Researcher: A histidine on a helix of the target, the DUF1659 domain-containing protein from Negativicutes, sits surrounded by the heavy chain of this antibody Fv.

Target: MKNFYSEINKVTLTFSDIATNKDGMEYIKIYFERPSKNGFDFLESTLPSLNLKSSFGFNQEELQKLLHYASINSFLIWEIARENEQAVK

Starting Fv: VH: EVQLVESGGGLVQPGGSLRLSCAASGFTFSNHAMNWVRQAPGKGLEWVGEIFDEFPGYTTHYAESVKGRFTISRDDSKNSLYLQMNSLKTEDTAVYYCARGRFGLNKNDVLIYSLDPWGQGTTVTVSS VL: DIVMTQTPLSLSVTPGQPASISCKSSQSRVEFMIGLFLNWVLQKPGQSPQRLIYEASNRFSGVPDRFSGSGSGTDFTLKISRVEAEDVGVYYCMQYLKLVTFGQGTKLEIK

Predicted complex (target, then binder):
Amino acid sequence: MKNFYSEINKVTLTFSDIATNKDGMEYIKIYFERPSKNGFDFLESTLPSLNLKSSFGFNQEELQKLLHYASINSFLIWEIARENEQAVK
Amino acid sequence: EVQLVESGGGLVQPGGSLRLSCAASGFTFSNHAMNWVRQAPGKGLEWVGEIFDEFPGYTTHYAESVKGRFTISRDDSKNSLYLQMNSLKTEDTAVYYCARGRFGLNKNDVLIYSLDPWGQGTTVTVSS
Amino acid sequence: DIVMTQTPLSLSVTPGQPASISCKSSQSRVEFMIGLFLNWVLQKPGQSPQRLIYEASNRFSGVPDRFSGSGSGTDFTLKISRVEAEDVGVYYCMQYLKLVTFGQGTKLEIK
Repeated sequence: MKNFYSEINKVTLTFSDIATNKDGMEYIKIYFERPSKNGFDFLESTLPSLNLKSSFGFNQEELQKLLHYASINSFLIWEIARENEQAVK
Repeated sequence: EVQLVESGGGLVQPGGSLRLSCAASGFTFSNHAMNWVRQAPGKGLEWVGEIFDEFPGYTTHYAESVKGRFTISRDDSKNSLYLQMNSLKTEDTAVYYCARGRFGLNKNDVLIYSLDPWGQGTTVTVSS
Repeated sequence: DIVMTQTPLSLSVTPGQPASISCKSSQSRVEFMIGLFLNWVLQKPGQSPQRLIYEASNRFSGVPDRFSGSGSGTDFTLKISRVEAEDVGVYYCMQYLKLVTFGQGTKLEIK
């Protein structure tokens, strides 16, 4: 499920619910998307690791800046995701 | 040579306002996030906040201690970074540095971020 | 917020002897990744801060190999194998995983 975080200059950041990998570590998938002439540019990464999973259309400088934006916003994304988890209970 | 030069520091009373400037040269200022970091007398470094460049859209982020009182802005046409400080408190007394954000990815495509270079600092004293 | 706590806050070292500086982060559910976003910074007397180490253990270009960083989880260490006079200053750990926070600093002096 994608949860909205922000939209700035048509770049939308969304994030998944909290998940657990096979090693028992919690993570959140994050998605940046921007409309383009032929569809969408995108960047997929995770919190807290911020490693680039896949991307299309963003150049290397843009990818680095989006990952930094996700980094500096990560604690609030985690707080929202945790609140959403509690609301389901 | 990459240089950052802060200015605008001075003596101000509690509750007052002050605006700091940081003049940048030697690099493409508009391509970098910029930071303010302060250092109270005899104390350590405290991050104040950051402003992104035009991409994704000049967003700002602040330490909790200054949120709502300080505003970071920039003028890319003048290669200048600004810090507007309102409702000043004695605990805001410090040397204020500007610093350039540096980006990279490691071999696993994980973000590397650092502050390089830093300016020389400008002194703000808040006292009655 | 991730709080970074350094020990010792002050250290006097005879030239040529080793030095060790500890940085501990507050506990958090993302603590296992803090090292990927951990820098060490040095402020020499009368100078602006400068970067030393990224990802807890990697030296930036131009940093002498007598500086080494290590650690994982919440515990990180900066070591200087043989302290030289030019190493005097205040050393800070810095994290940028959740906003940006610095440790309190460790002042290194020559005795």

Modeller: That is H68. Target residues go unprefixed, while H: and L: mark the antibody's heavy and light chains, each numbered sequentially. The structures are modelled, so every effect on binding is a prediction rather than a measurement.

Researcher: What does H:F103L/L:V30F do?

Modeller: It comes out far ahead in the prediction and becomes the incumbent. In CDR-H3, leucine keeps phenylalanine's contacts with Q64, K65 and H68. In CDR-L1, the new ring meets P48 and W78, as valine does, perhaps filling that space better. Neither substitution can take the credit alone.

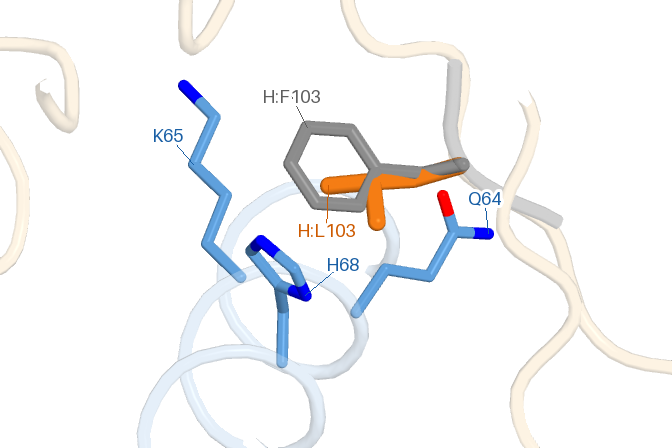
H:F103L beside Q64, K65 and H68, with the old side chain gray, the new one orange and target residues blue. The close-ups each come from a single predicted structure, whose polar contacts are dashed; a bond that most other predictions lack is treated as absent in the text.

Researcher: And H:D53F/H:L103Y on that background?

Modeller: The pair is expected to hurt badly. In CDR-H2, H:F53 lies against K65 and H68 but cannot make aspartate's salt bridge to K65. H:Y103 retains only Q64, and H:E50 loses its hydrogen bond to H68. The added rings probably cannot repay those polar losses.

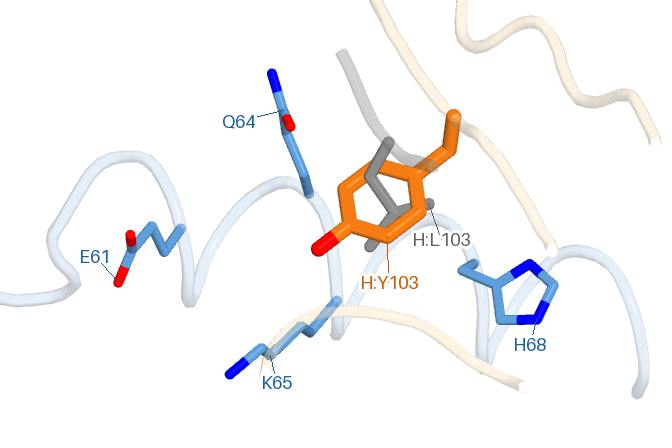
H:L103Y with E61, Q64, K65 and H68.

Researcher: What about H:L105F alone?

Modeller: The prediction is about level, so the incumbent stays. This CDR-H3 side chain extends its reach from Q64 to Q60, L63 and L67. However, H:D109 loses its backbone hydrogen bond with L52 and H:V110 leaves N51, which may cancel the gain.

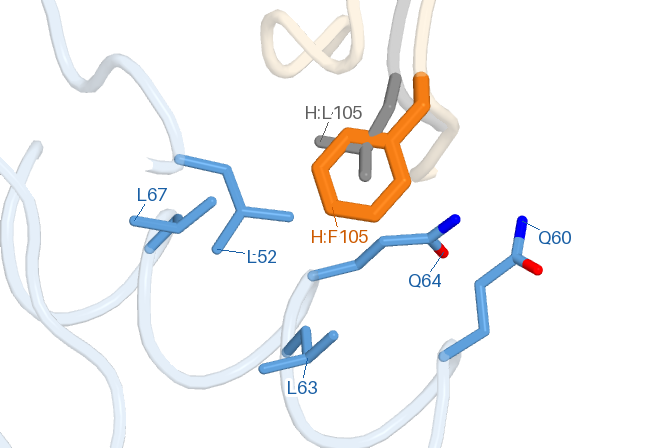
H:L105F among L52, Q60, L63, Q64 and L67.

Researcher: How does H:F55R/L:F37E fare?

Modeller: It is a much poorer predicted binder. In the incumbent, H:F55 nestles among V11, F58, E62, K65 and L66, while L:F37 covers L50. The variant has no reliable placement, so I can only infer that charges suit these largely hydrophobic patches poorly.

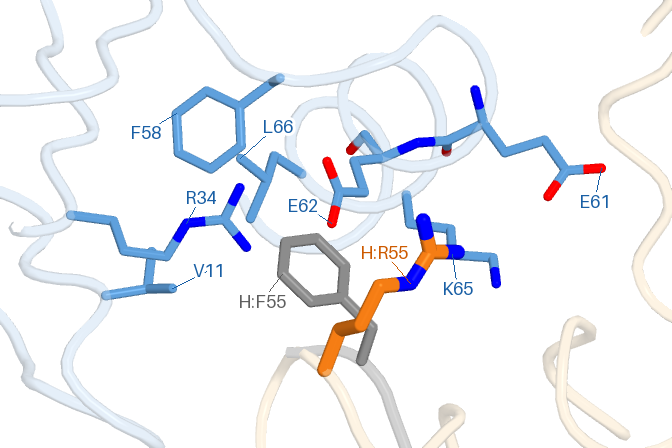
H:F55R overlaid on the incumbent's pose, near V11, F58, E62, K65 and L66.

Researcher: And H:V110Y/L:R29T?

Modeller: Predicted binding hardly changes, and neither is kept. Tyrosine adds S49 to valine's contact with N51. Threonine removes a positive charge near R82 but finds no lasting partner. Both look reasonable chemically, yet together they bring no clear benefit.

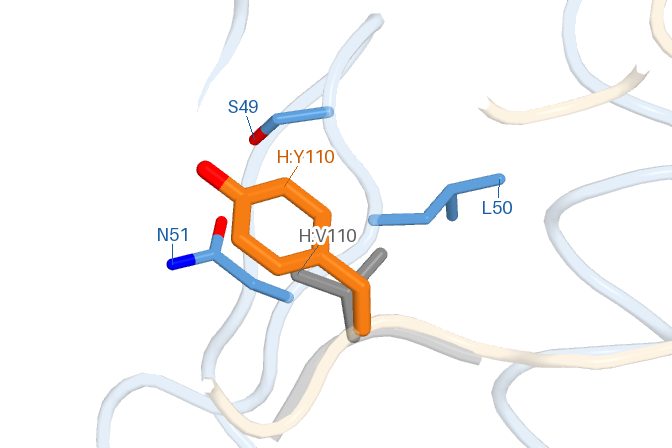
H:V110Y next to S49, L50 and N51.

Researcher: What happens with H:F52E/L:F30Y?

Modeller: This step falls far behind in the prediction. Glutamate hydrogen-bonds to H68 but gives up the ring's packing against H68, Y69 and I72, a plausible cost. L:Y30 keeps W78 and trades P48 for F75 and E79, while L:Y96 loses its backbone bond to S71.

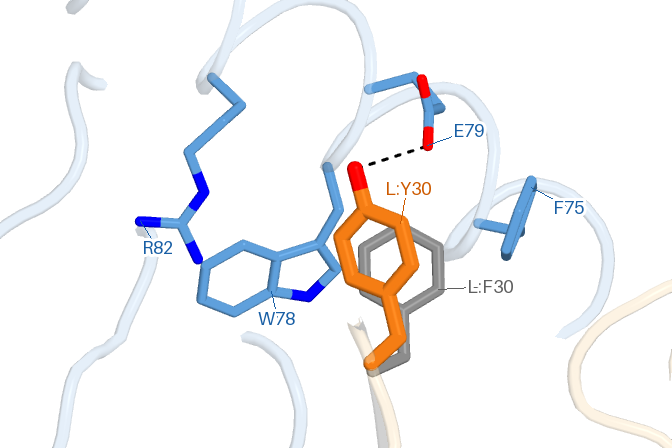
L:F30Y near F75, W78 and E79, with the incumbent overlaid on the new pose.

Researcher: Where does H:F55R/L:F30T land?

Modeller: It is expected to be a far weaker binder. Its pose is too uncertain for reading new contacts. The substitutions remove the rings resting against L66 and W78, so lost hydrophobic packing is a likely cause.

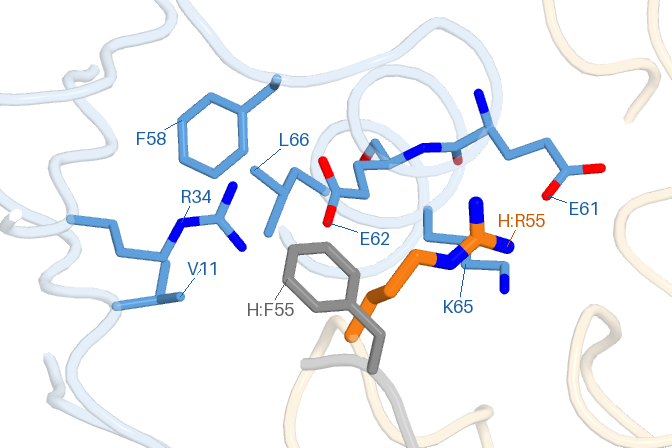
H:F55R placed on the incumbent's pose beside V11, F58 and L66.

Researcher: How about H:N31D/H:D53W?

Modeller: That is also a much poorer predicted binder. In CDR-H1, H:D31 replaces asparagine's hydrogen bonds to E61 and K65 with a salt bridge to K65, while H:W53 forfeits the existing bridge. Tryptophan reaches H68, and H:E50 loses its hold there. The same happens with H:F53, suggesting that bulk here disturbs the histidine's surroundings.

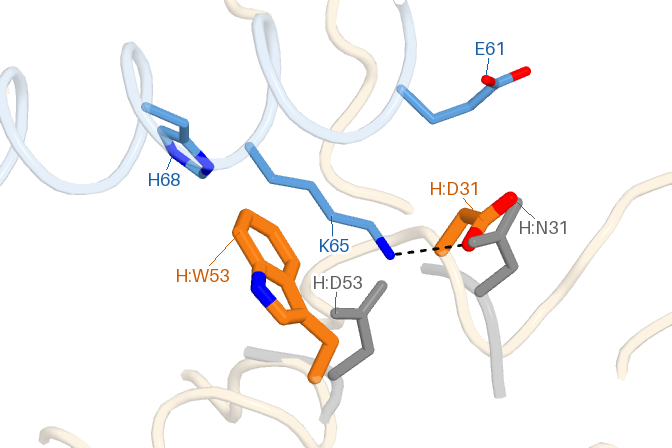
H:N31D/H:D53W with E61, K65 and H68.

Researcher: What follows from H:F52Y/H:Y113R?

Modeller: A large loss in predicted binding. Both original rings touch H68, and the variant cannot be positioned with confidence. An added hydroxyl and a positive charge may fit badly around that histidine, but their effects cannot be separated.

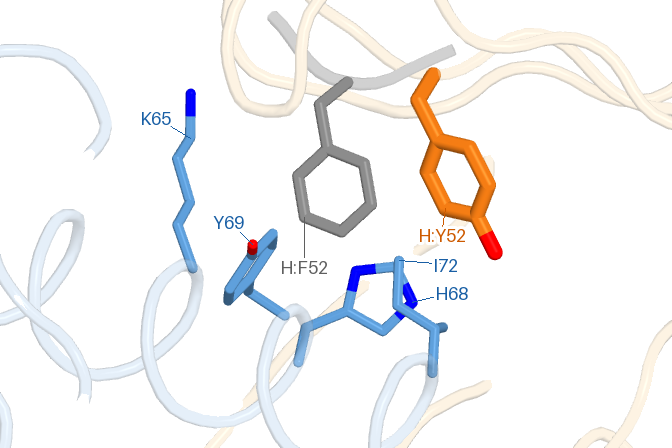
H:F52Y beside K65, H68, Y69 and I72.

Researcher: And H:N31D/L:Y96H?

Modeller: It comes out behind in the prediction. Aspartate keeps a backbone bond to K65 but puts negative charge near E61, which asparagine hydrogen-bonds. In CDR-L3, histidine only grazes S71, without the backbone bond seen with tyrosine. Either change could contribute.

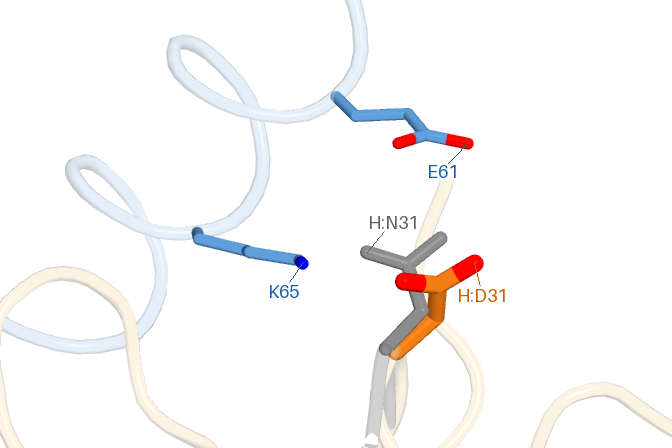
H:N31D near E61 and K65.

Researcher: What does L:R29Y/L:F30L give?

Modeller: A poorer predicted binder. Tyrosine removes the like charge near R82, and both new side chains settle against F75 and W78. But position L:30 leaves P48, L:M33 leaves S49 and L:Y96 loses its bond to S71. The new helix contacts apparently do not compensate.

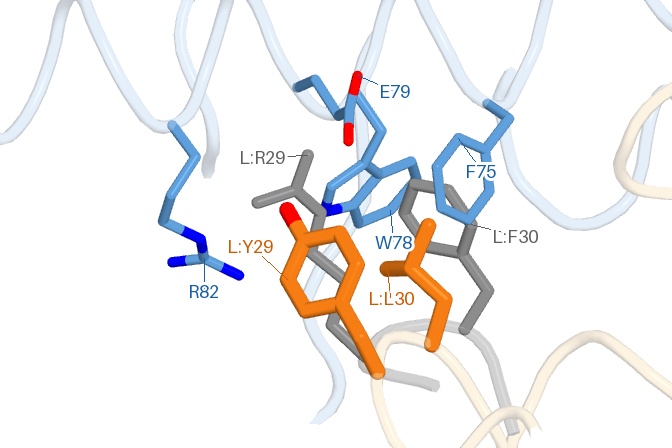
L:R29Y/L:F30L near F75, W78 and R82, with the incumbent superposed on the new pose.

Researcher: How does H:F52Y/H:L105M compare?

Modeller: It is expected to be a weaker binder than the incumbent. Methionine reaches L67 as well as Q64, but tyrosine drops Y69 while keeping H68 and I72, and H:E50 loses its bond to H68. The hydroxyl may unsettle this cluster, although no step tests it alone.

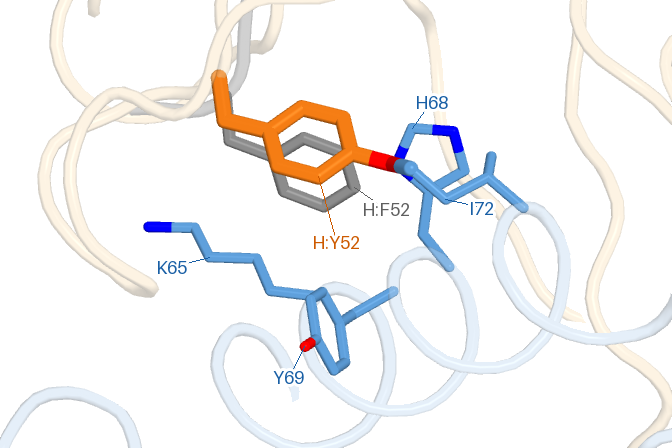
H:F52Y with K65, H68, Y69 and I72.

Researcher: What about H:P56L?

Modeller: It is expected to help, and it joins the incumbent. Proline sits against L66 and Y69, with a backbone bond to N9. Leucine sits against K65 and Y69, and backbone bonds to N9 now come from H:E54 and H:F55. Releasing proline's constraint may let CDR-H2 settle more comfortably.

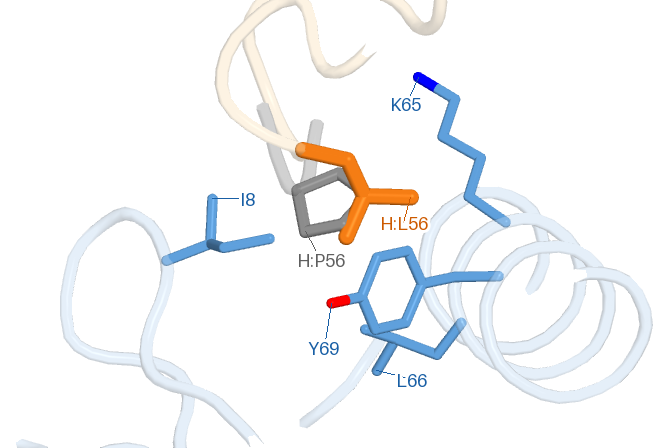
H:P56L among I8, K65, L66 and Y69.

Researcher: And H:L105F/L:K98S on top of that?

Modeller: The pair comes out ahead in the prediction, and both carry forward. Phenylalanine again spreads from Q64 to Q60, L63 and L67. Serine gives up lysine's packing on F75 and only brushes the helix, while neighbouring L:L97 gains a backbone bond to S71. Since H:L105F alone is neutral on the earlier background, the gain may depend on serine or on the combination, including H:L56.

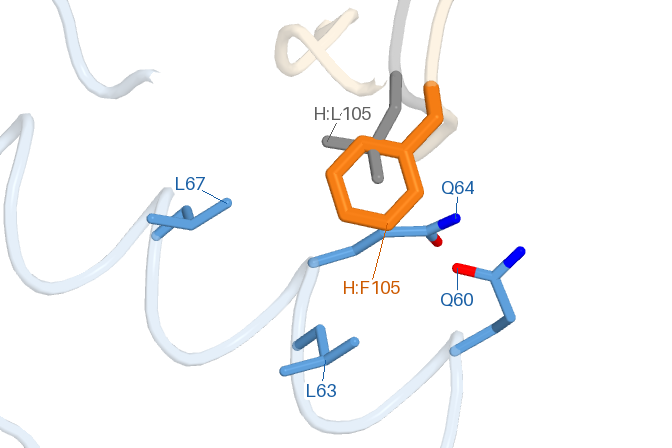
H:L105F against Q60, L63, Q64 and L67.

Researcher: What is the effect of H:D109N/L:R29E?

Modeller: Predicted binding is about the same, so the incumbent stands. Position H:109 still touches L52, and L:29 still touches W78. Reversing the charge near R82 brings no salt bridge, which hints that this charge matters little.

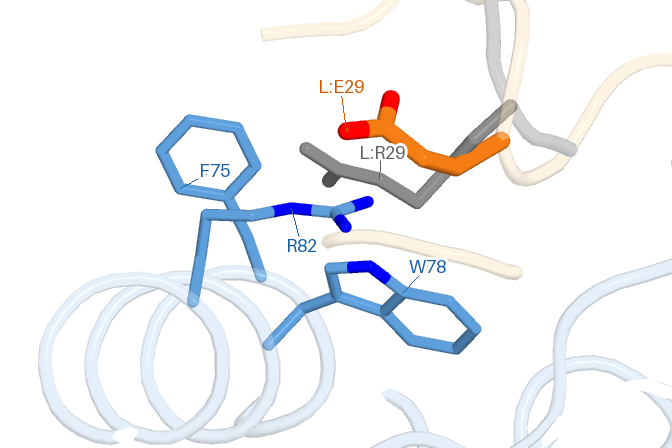
L:R29E beside F75, W78 and R82.

Researcher: And H:N31D by itself?

Modeller: It roughly ties in the prediction and is not kept. The hydrogen bonds to E61 and K65 give way to a glancing contact with K65. Those bonds seem dispensable here, which cautions against blaming this substitution for the earlier paired losses.

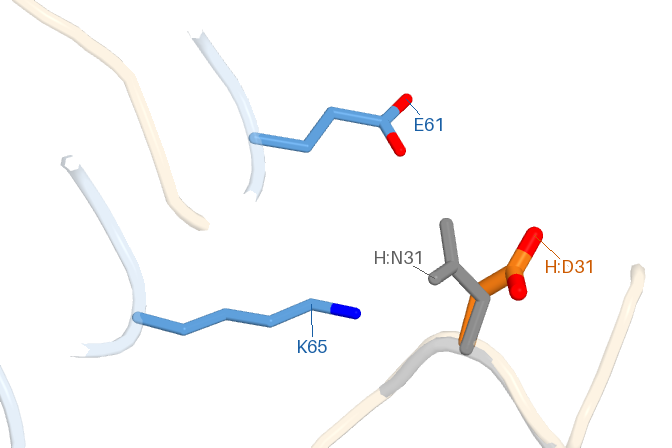
H:N31D alongside E61 and K65.

Researcher: How does H:F55N/H:L56V do?

Modeller: It is expected to be a much weaker binder, and no dependable pose emerges. The incumbent's side chains together cover E62, K65, L66 and Y69. A small amide and a shorter branch probably leave that surface poorly filled.

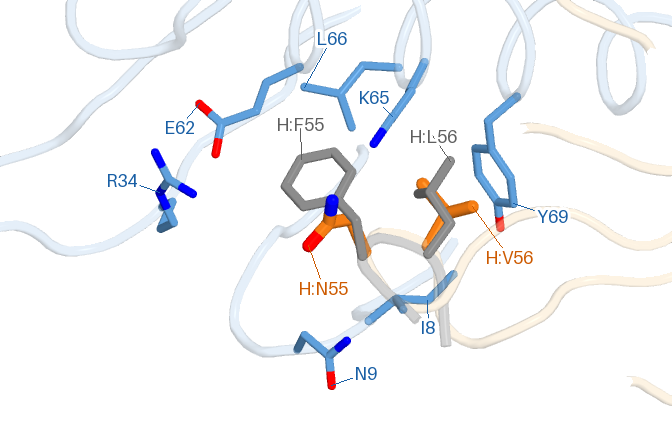
H:F55N/H:L56V overlaid on the incumbent's pose, near N9, E62, K65, L66 and Y69.

Researcher: And H:D53N/L:S98G?

Modeller: The prediction barely moves, and the incumbent remains. Asparagine stays against K65 without the salt bridge. Glycine turns serine's light touch into a backbone bond with S71, while L:L97 loses its bonds to S71 and S74. Unless glycine masks a loss, size may matter more than charge at H:53.

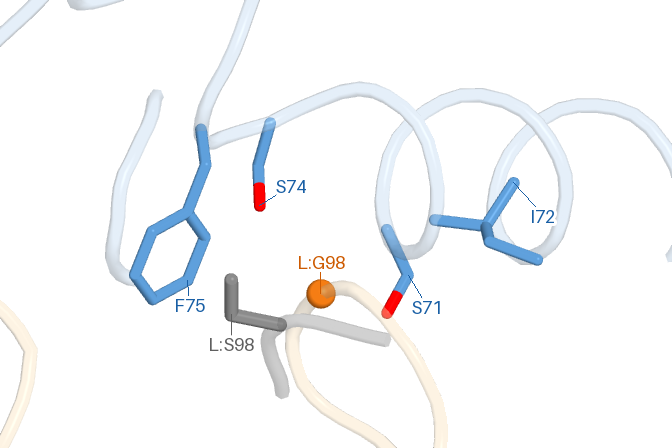
L:S98G with S71, I72, S74 and F75.

Researcher: Which design ranks best overall?

Modeller: The one carrying H:P56L/H:F103L/H:L105F/L:V30F/L:K98S. It is a far better predicted binder than the start, with a confidently modelled interface.

Its sequence: VH: EVQLVESGGGLVQPGGSLRLSCAASGFTFSNHAMNWVRQAPGKGLEWVGEIFDEFLGYTTHYAESVKGRFTISRDDSKNSLYLQMNSLKTEDTAVYYCARGRLGFNKNDVLIYSLDPWGQGTTVTVSS VL: DIVMTQTPLSLSVTPGQPASISCKSSQSRFEFMIGLFLNWVLQKPGQSPQRLIYEASNRFSGVPDRFSGSGSGTDFTLKISRVEAEDVGVYYCMQYLSLVTFGQGTKLEIK

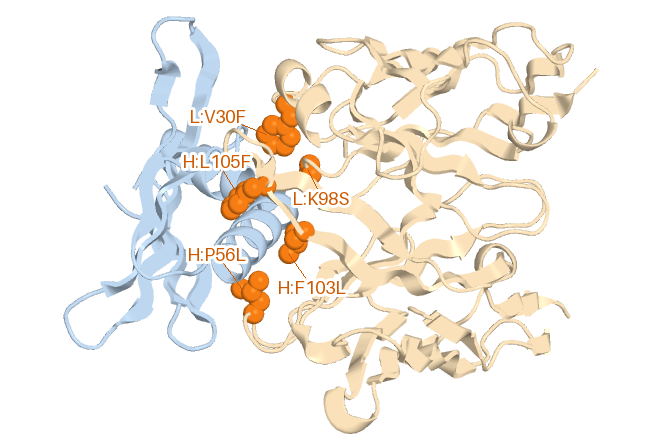
The final complex, with the target pale blue, the binder pale orange and side chains that differ from the start as orange spheres.

Researcher: So what does this target want from a binder?

Modeller: The predictions favor hydrophobic coverage of the helical surface around H68, with H:E50 hydrogen-bonded to the histidine and H:Y113 beside it. They favor phenylalanine at H:52 against H68, Y69 and I72, phenylalanine at H:55 against L66, and leucine at H:56, the only gain traced to a single substitution. With support only from pairs, they also favor leucine at H:103, phenylalanine at H:105, a small residue at L:98, and phenylalanine at L:30 spanning P48 and W78. Beside K65, H:53 seems best kept compact, as aspartate or asparagine.

The variants to avoid put charged or polar groups in place of the contacting phenylalanines, crowd H:53 with a ring, or cost H:E50 its bond to H68. Changing the charge at H:31, H:109 or L:29 appears to offer little predicted benefit.